The binder covers a stretch of β-sheet, with neighboring loops and a helix, on a DUF5655 domain-containing protein from Actinomycetes. This surface mixes aromatic and aliphatic side chains with polar and charged ones, including several arginines.

Target sequence: MDEGTGRSDTDVSPEEHFGGEPVAVGTWRAVHDVLAGLGPVQVRVSHSQVALRRASPRGAAVVYLWAPRRYLGARAAPVVVTVVLGRRDGSPRWKEVVHPSPRHWVHHLEVTDPAQVDAEVAAWLREAWGHAG

The starting design, a helical minibinder of 79 residues: QEEKEEEKKKEKLRKILEKELKELKKELKKEKAKGNKKKAREIKEEIEDKVINPSYVFSGNKKFDYRKILNEVDEIMRQ

Here is the predicted structure of the unmutated complex.
């Protein structure tokens, strides 16, 4: 029995998902590099997003990257980094924070330059990694 | 005019997402009824993933109720 593949995982690279858009690709690579330094990362590409997941008994997602321009037009940010934490973070950098379930606070960061994946974002990603574990 | 175009794109997205989520929920019920626990978990995770973008795009929009969708999924998993 194949391991539980999703409906659209692995057939399309993250770069291909973003159509080579340089900010989205650079952001994807920056986020991936942070997480890969922490441990094995499972990358799942669906029609709507790139999910980076920690291999664990829970199989939890750490962060998602996706292209709001597909839905909202060229004025939208080229990519959003969506970080899953176990707490509400109060940073003004988050465009939107929502609480879809008791254990998960979902934080959306608009990114217009891969350099925005800075030390603060890396710290959030490390916290999200621990939360997924 | 640009705001009207953005609202049309959002509405189109909402309808596509609602259709996709309805189909996934139907598949979830099917796999759960078959006792295919691994496949049911995979579908549940796909539904959870698909509501992430909408929580940004439709923040505050009462027509897209992702919490209700997630509660329905949890109920199916408990059956």
């Amino acid at each position: 029995m194949d391991e539980g593949t999703g409906r659209s995982d692995t057939d399309v690279s993250p770069e291909e998902h973003f159509g080579g858009e340089p900010v989205a690709v650079g952001t994807w690579r920056a986020v991936h590099d942070v997480l890969a330094g922490l441990g094995p990362v499972q990358v799942r590409v669906s029609h709507s997003q790139v999910a980076l997941r920690r291999a664990s008994p829970r199989g939890a997602a750490v962060v998602y990257l996706w292209a709001p321009r597909r839905y909202l037009g060229a004025r939208a940010a080229p990519v959003v980094v969506t970080v899953v934490l176990g707490r509400r973070d109060g940073s003004p950098r988050w465009k939107e924070v929502v609480h879809p379930s008791p254990r998960h606070w979902v934080h959306h960061l608009e990114v217009t330059d891969p350099a925005q994946v800075d030390a603060e974002v890396a710290a959030w990603l490390r916290e999200a990694w621990g939360h997924a574990g | 005019q640009e705001e009207k175009e953005e609202e049309k794109k959002k509405e189109k997205l909402r309808k596509i997402l609602e259709k996709e989520l309805k189909e996934l929920k139907k598949e979830l019920k099917k796999e759960k009824a078959k006792g295919n626990k691994k496949k049911a978990r995979e579908i549940k995770e796909e539904i959870e993933d698909k509501v992430i973008n909408p929580s940004y795009v439709f923040s505050g929009n009462k027509k897209f109720d992702y919490r209700k969708i997630l509660n329905e999924v949890d109920e199916i998993m408990r059956q």

All structures and outcomes are computed rather than measured, with changes in binding judged by how a structure prediction model rates each interface. Every variant is built on the best design so far, called the reference, and compared with it.

## Variant 1: K38Y

K38Y, in the binder's second helix, is neutral by the score and is not kept. Neither lysine nor tyrosine holds a lasting contact with the target, so although the binder shifts, the new ring finds no partner.

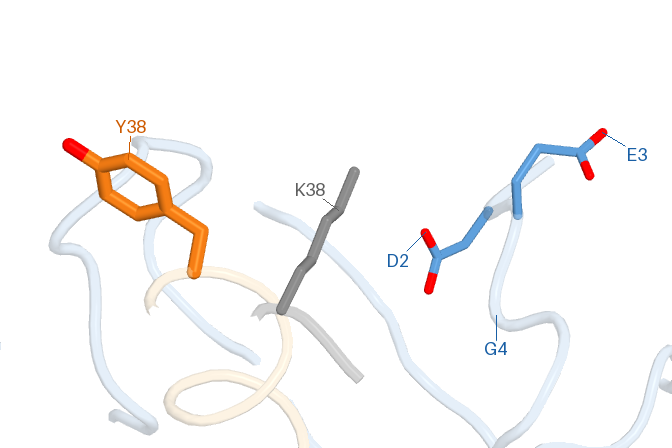
K38Y, with the old side chain in gray, the new one in orange, and target Asp2, Glu3 and Gly4 in blue. Dashes in these pictures mark polar contacts in a single prediction; the discussion ignores those that don't recur across predictions.

## Variant 2: E2D

E2D, near the start of the first helix, performs on a par with the reference, which stays. The shorter aspartate gives up glutamate's packing against target Arg75 but keeps the salt bridge, suggesting that the packing contributes little.

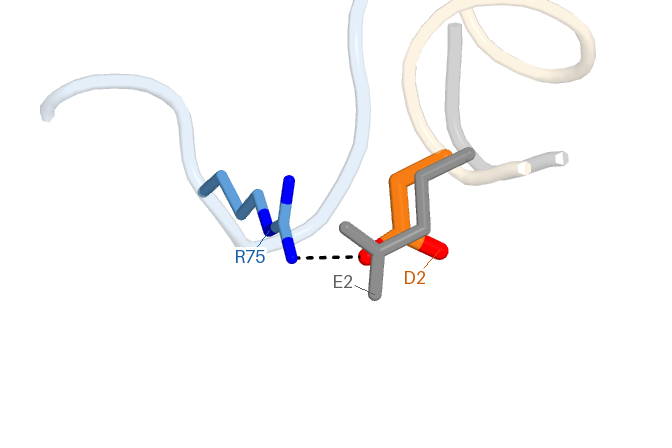
E2D with target Arg75.

## Variant 3: K38R

The calculation is indifferent to K38R, and lysine is retained. Arginine preserves the charge at this second-helix position and likewise fails to engage the target. Elsewhere, target Arg44 trades its salt bridge with binder Glu45 for one with Asp49.

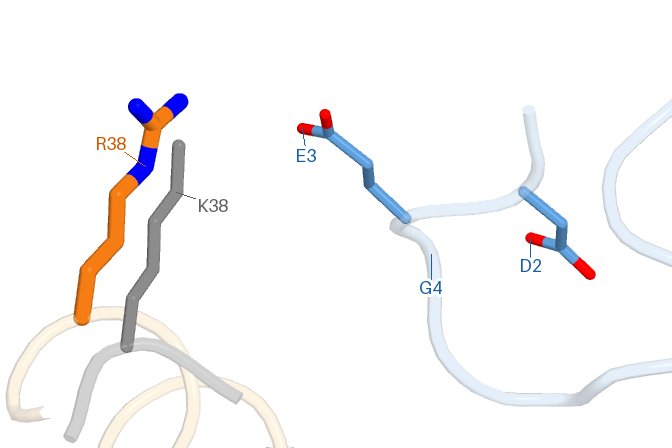
K38R with target Asp2, Glu3 and Gly4.

## Variant 4: K10A

Trimming a first-helix lysine with K10A has no clear predicted effect and is not adopted. Lys10 lies against target Leu72, whereas alanine only grazes target Tyr71. Either that packing is dispensable or rearranged contacts at binder Ile52 and Asn53 make up for it.

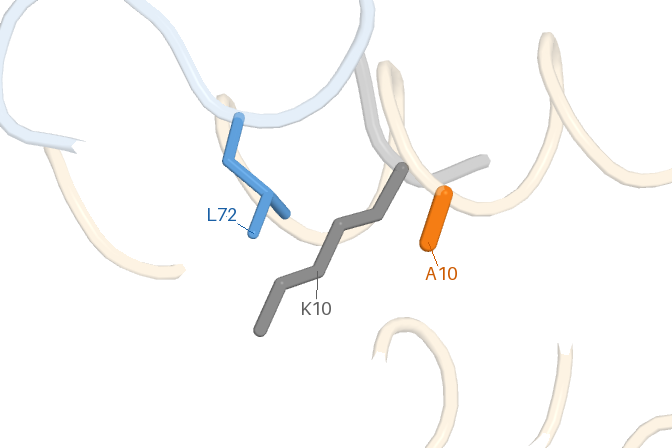
K10A with target Leu72.

## Variant 5: E6Y

E6Y, also in the first helix, outperforms the starting design in silico and becomes the reference. Glutamate hardly reaches target Leu72 and Arg75, while tyrosine packs against both. A broad ring suits leucine's methyl groups and arginine's long side chain, which probably explains the gain, though binder Asn53 also acquires a hydrogen bond to target Gln49.

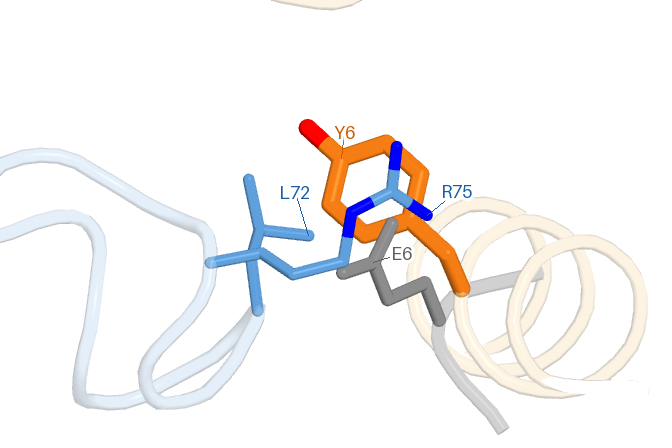
E6Y with target Leu72 and Arg75.

## Variant 6: E45R

Reversing a second-helix charge with E45R leaves the score about level, so glutamate stays. Glu45 forms a salt bridge with target Arg44 and rests against target Arg53. Arginine loses both interactions and brings its own positive charge close to Arg53. One would expect a penalty, and the contacts do not explain its absence.

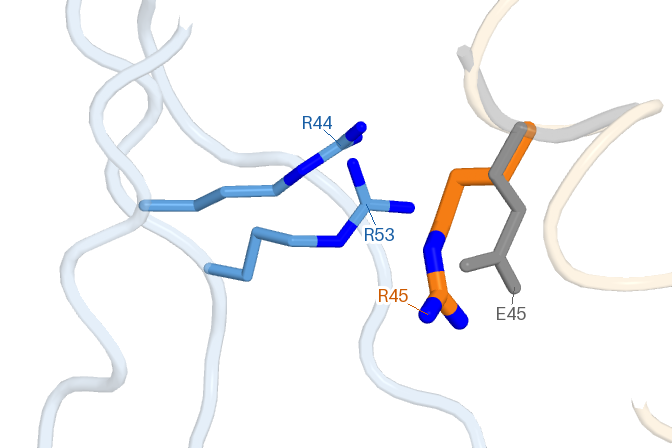
E45R with target Arg44 and Arg53.

## Variant 7: K9E

K9E, a charge reversal in the first helix, is neither favored nor disfavored and is set aside. Lysine's packing against target Leu72 gives way to glancing contact with target Arg70 and Tyr71. The binder shifts, bringing its Lys10 onto target Tyr71 and its Tyr56 onto target Leu72, which may compensate.

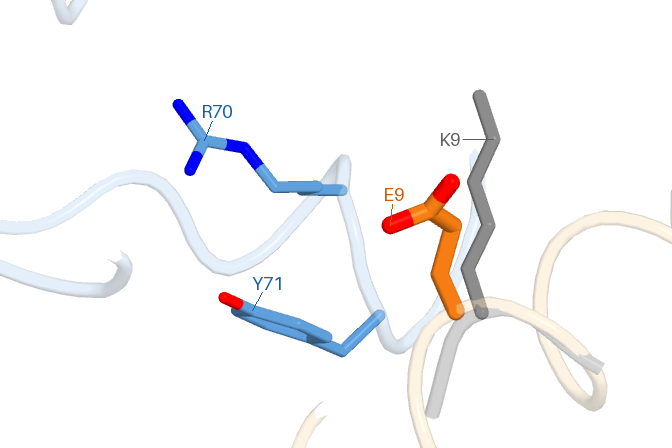
K9E with target Arg70 and Tyr71, the old binder superimposed on the new pose.

## Variant 8: S55H

S55H, in the loop after the second helix, is inferior by the score and is discarded. Serine sits against target Val98 and hydrogen bonds to target His108. The histidine variant cannot be placed reliably, so its contacts are unknown. The ring may simply be too bulky this close to the sheet.

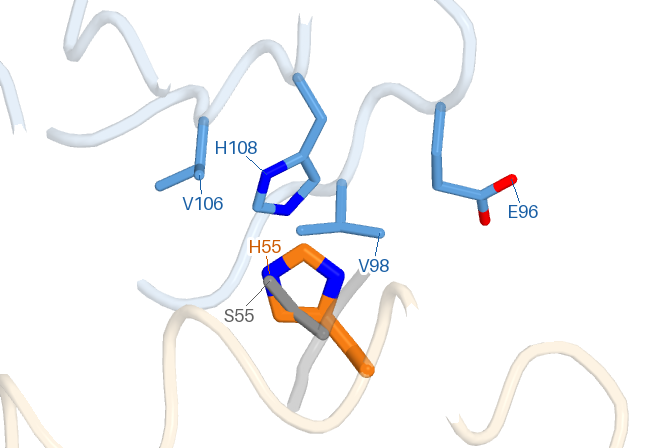
S55H with target Glu96, Val98, Val106 and His108.

## Variant 9: N53L

The calculation favors N53L, in the same loop, and it joins E6Y in the reference. Asparagine hydrogen bonds to and packs against target Gln49 and Trp66, while leucine packs against target Gln49, Tyr64 and Thr82. Binder Asp49 also loses its hydrogen bond to Gln49 and its salt bridge with target Arg53. Nonpolar contact with this part of the sheet appears to outweigh the polar bonds given up.

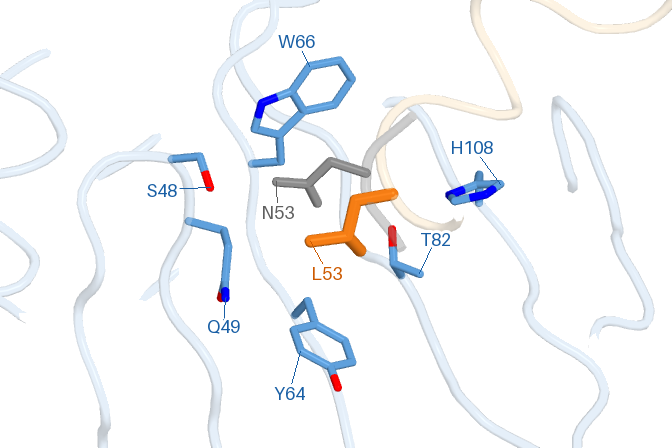
N53L with target Ser48, Gln49, Tyr64, Trp66, Thr82 and His108.

## Variant 10: L13F and I52A

L13F in the first helix and I52A in the loop together have a positive predicted effect, and both are carried forward. Phenylalanine keeps leucine's contact with target Tyr71 and adds target Trp66, forming an aromatic cluster. Ile52 packs only against target Val106, whereas alanine meets target Val98, Pro100 and Val106 and makes a backbone hydrogen bond to target His108. The smaller side chain may let the loop settle closer.

The pose shifts as well. Binder Ile16 reaches target Tyr71 and binder Glu20 engages target His47, while some loop contacts are lost, including the hydrogen bond from binder Ser55 to His108. Neither replacement is tested alone, so the credit cannot be divided.

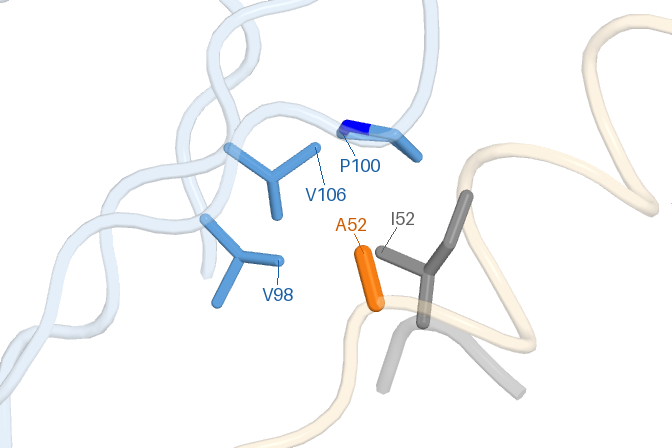
I52A with target Val98, Pro100 and Val106.

## Variant 11: E3L

With E3L, early in the first helix, the design is superior by the score and becomes the reference. Neither residue has a persistent contact with the target, so the interface does not account for the gain. An effect on the binder's own helix is possible.

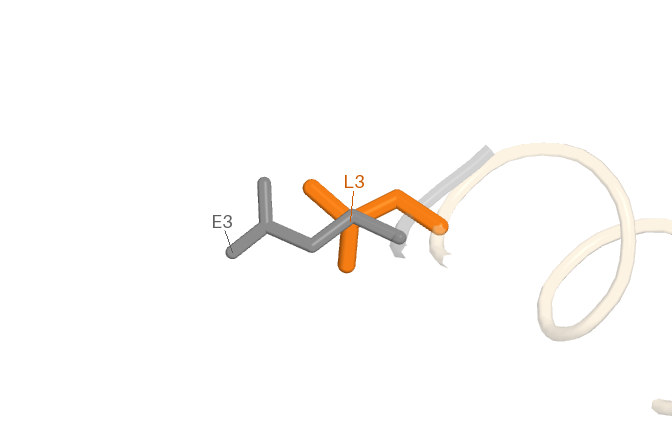
E3L, with no target residue near enough to draw.

## Variant 12: K50N

K50N, at the end of the second helix, is strongly disfavored by the calculation and is dropped. Both residues hydrogen bond to target Ser48, so that bond alone cannot explain the result. Binder Glu20, however, stops packing against Ser48, and binder Arg41 loses its hydrogen bond to the backbone of target Arg58. Lysine's length or charge may help support these surrounding contacts.

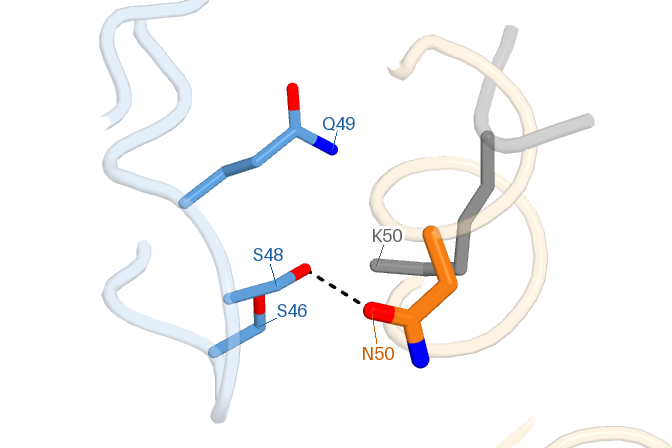
K50N with target Ser46, Ser48 and Gln49.

## Variant 13: E46R

E46R, in the second helix, underperforms by a wide margin in silico, leaving the reference unchanged. Glutamate forms salt bridges with target Arg7 and Arg44, while the incoming arginine merely brushes Arg44. Losing this charge pairing is the likely cause, and packing against target Ser48, Arg58 and Gly59 recedes with it.

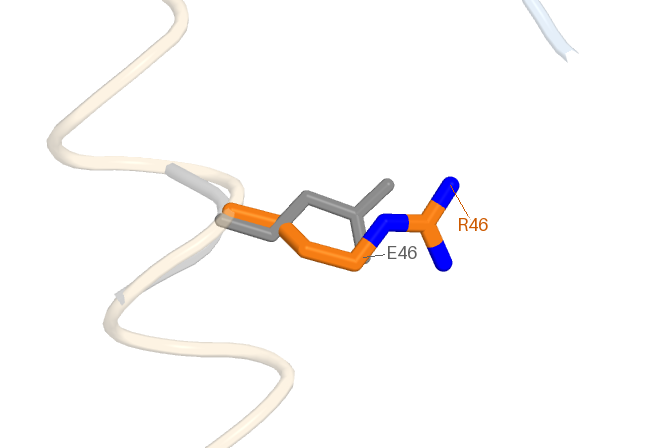
E46R, with the old binder superimposed on the new pose and no target residue near enough to draw.

## Variant 14: E48S

The predicted effect of E48S, in the same helix, is large and negative, so it is not kept. Glutamate lies along target Pro100 and Ser101 and hydrogen bonds to the latter. Serine scarcely meets either and seems too short to hold this loop. Binder Arg41 and Glu42 also lose their packing against target Arg58 and Gly59.

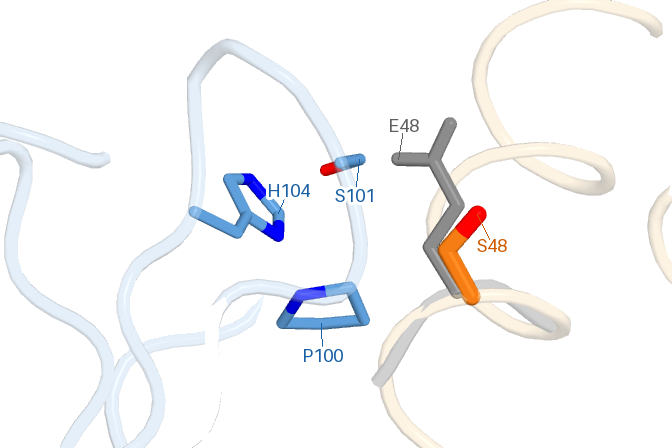
E48S with target Pro100, Ser101 and His104.

## Variant 15: E2S

E2S, at the binder's N-terminal end, is inferior by the score and is not adopted. In this reference Glu2 no longer holds onto the target, and serine only skims target Arg75. Binder Gln1 gains a hydrogen bond to the backbone of target Leu72, while binder Arg41 loses packing against target Arg58. The contacts give no clear explanation. Since aspartate is tolerated in the starting design, the negative charge may matter.

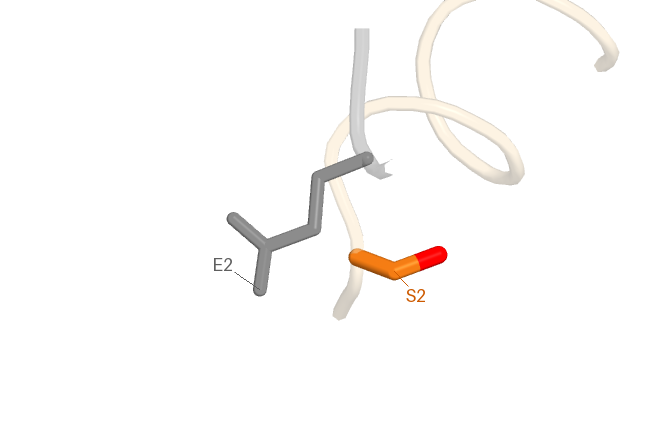
E2S, with the old binder overlaid on the new pose and no target residue within drawing range.

## Variant 16: K63L

K63L, in the loop before the third helix, underperforms in silico, and lysine stays. Lys63 has no stable partner on the target, and leucine makes only marginal contact with target Val98, while binder Glu20 loses its packing against target Ser48. The cause is uncertain, but a hydrophobic side chain with little to bury against may suit this loop poorly.

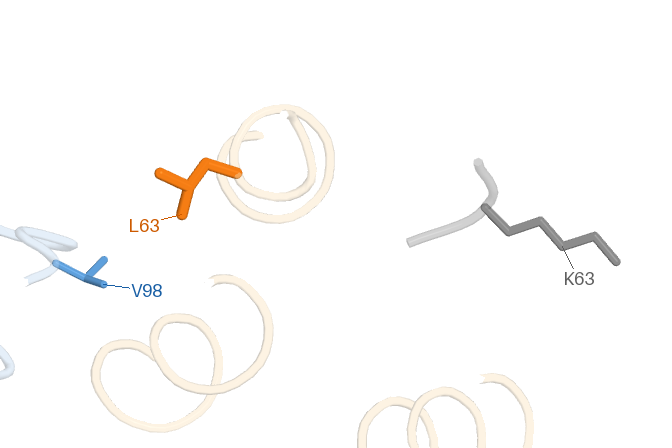
K63L with target Val98, the old binder superimposed on the new pose.

## The final design

The best design is variant 11, which carries E3L, E6Y, L13F, I52A and N53L. It is far superior to the start by the score, and its interface is predicted with confidence.

Final sequence: QELKEYEKKKEKFRKILEKELKELKKELKKEKAKGNKKKAREIKEEIEDKVALPSYVFSGNKKFDYRKILNEVDEIMRQ

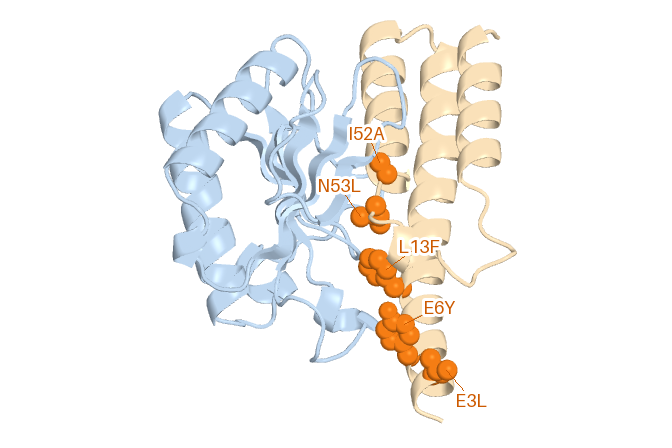
The final complex, with the target in pale blue, the binder in pale orange, and side chains that differ from the start as orange spheres.

## What this target wants

The predictions favor aromatic side chains on the binder's first helix, with Tyr6 against target Leu72 and Phe13 against target Trp66 and Tyr71. In the binder's loop they favor nonpolar Leu53, which ends up on Trp66 alongside binder Pro54, Tyr56 and Val57, and small residues at positions 52 and 55 next to the sheet. Phe13 and Ala52 are supported only as a pair, and the preference for Leu3 has no evident structural cause.

On the second helix, the calculation prefers long, charged side chains: Glu46 for target Arg7 and Arg44, Glu48 for target Pro100 and Ser101, and Lys50 for target Ser48. Reversing the charge at 46, or placing a shorter, neutral residue at 48 or 50, carries the largest predicted penalties. Histidine at 55, serine at 2 and leucine at 63 are also disfavored. Binder positions 9, 10, 38 and 45 tolerate the replacements tried, though only earlier references were used to test them.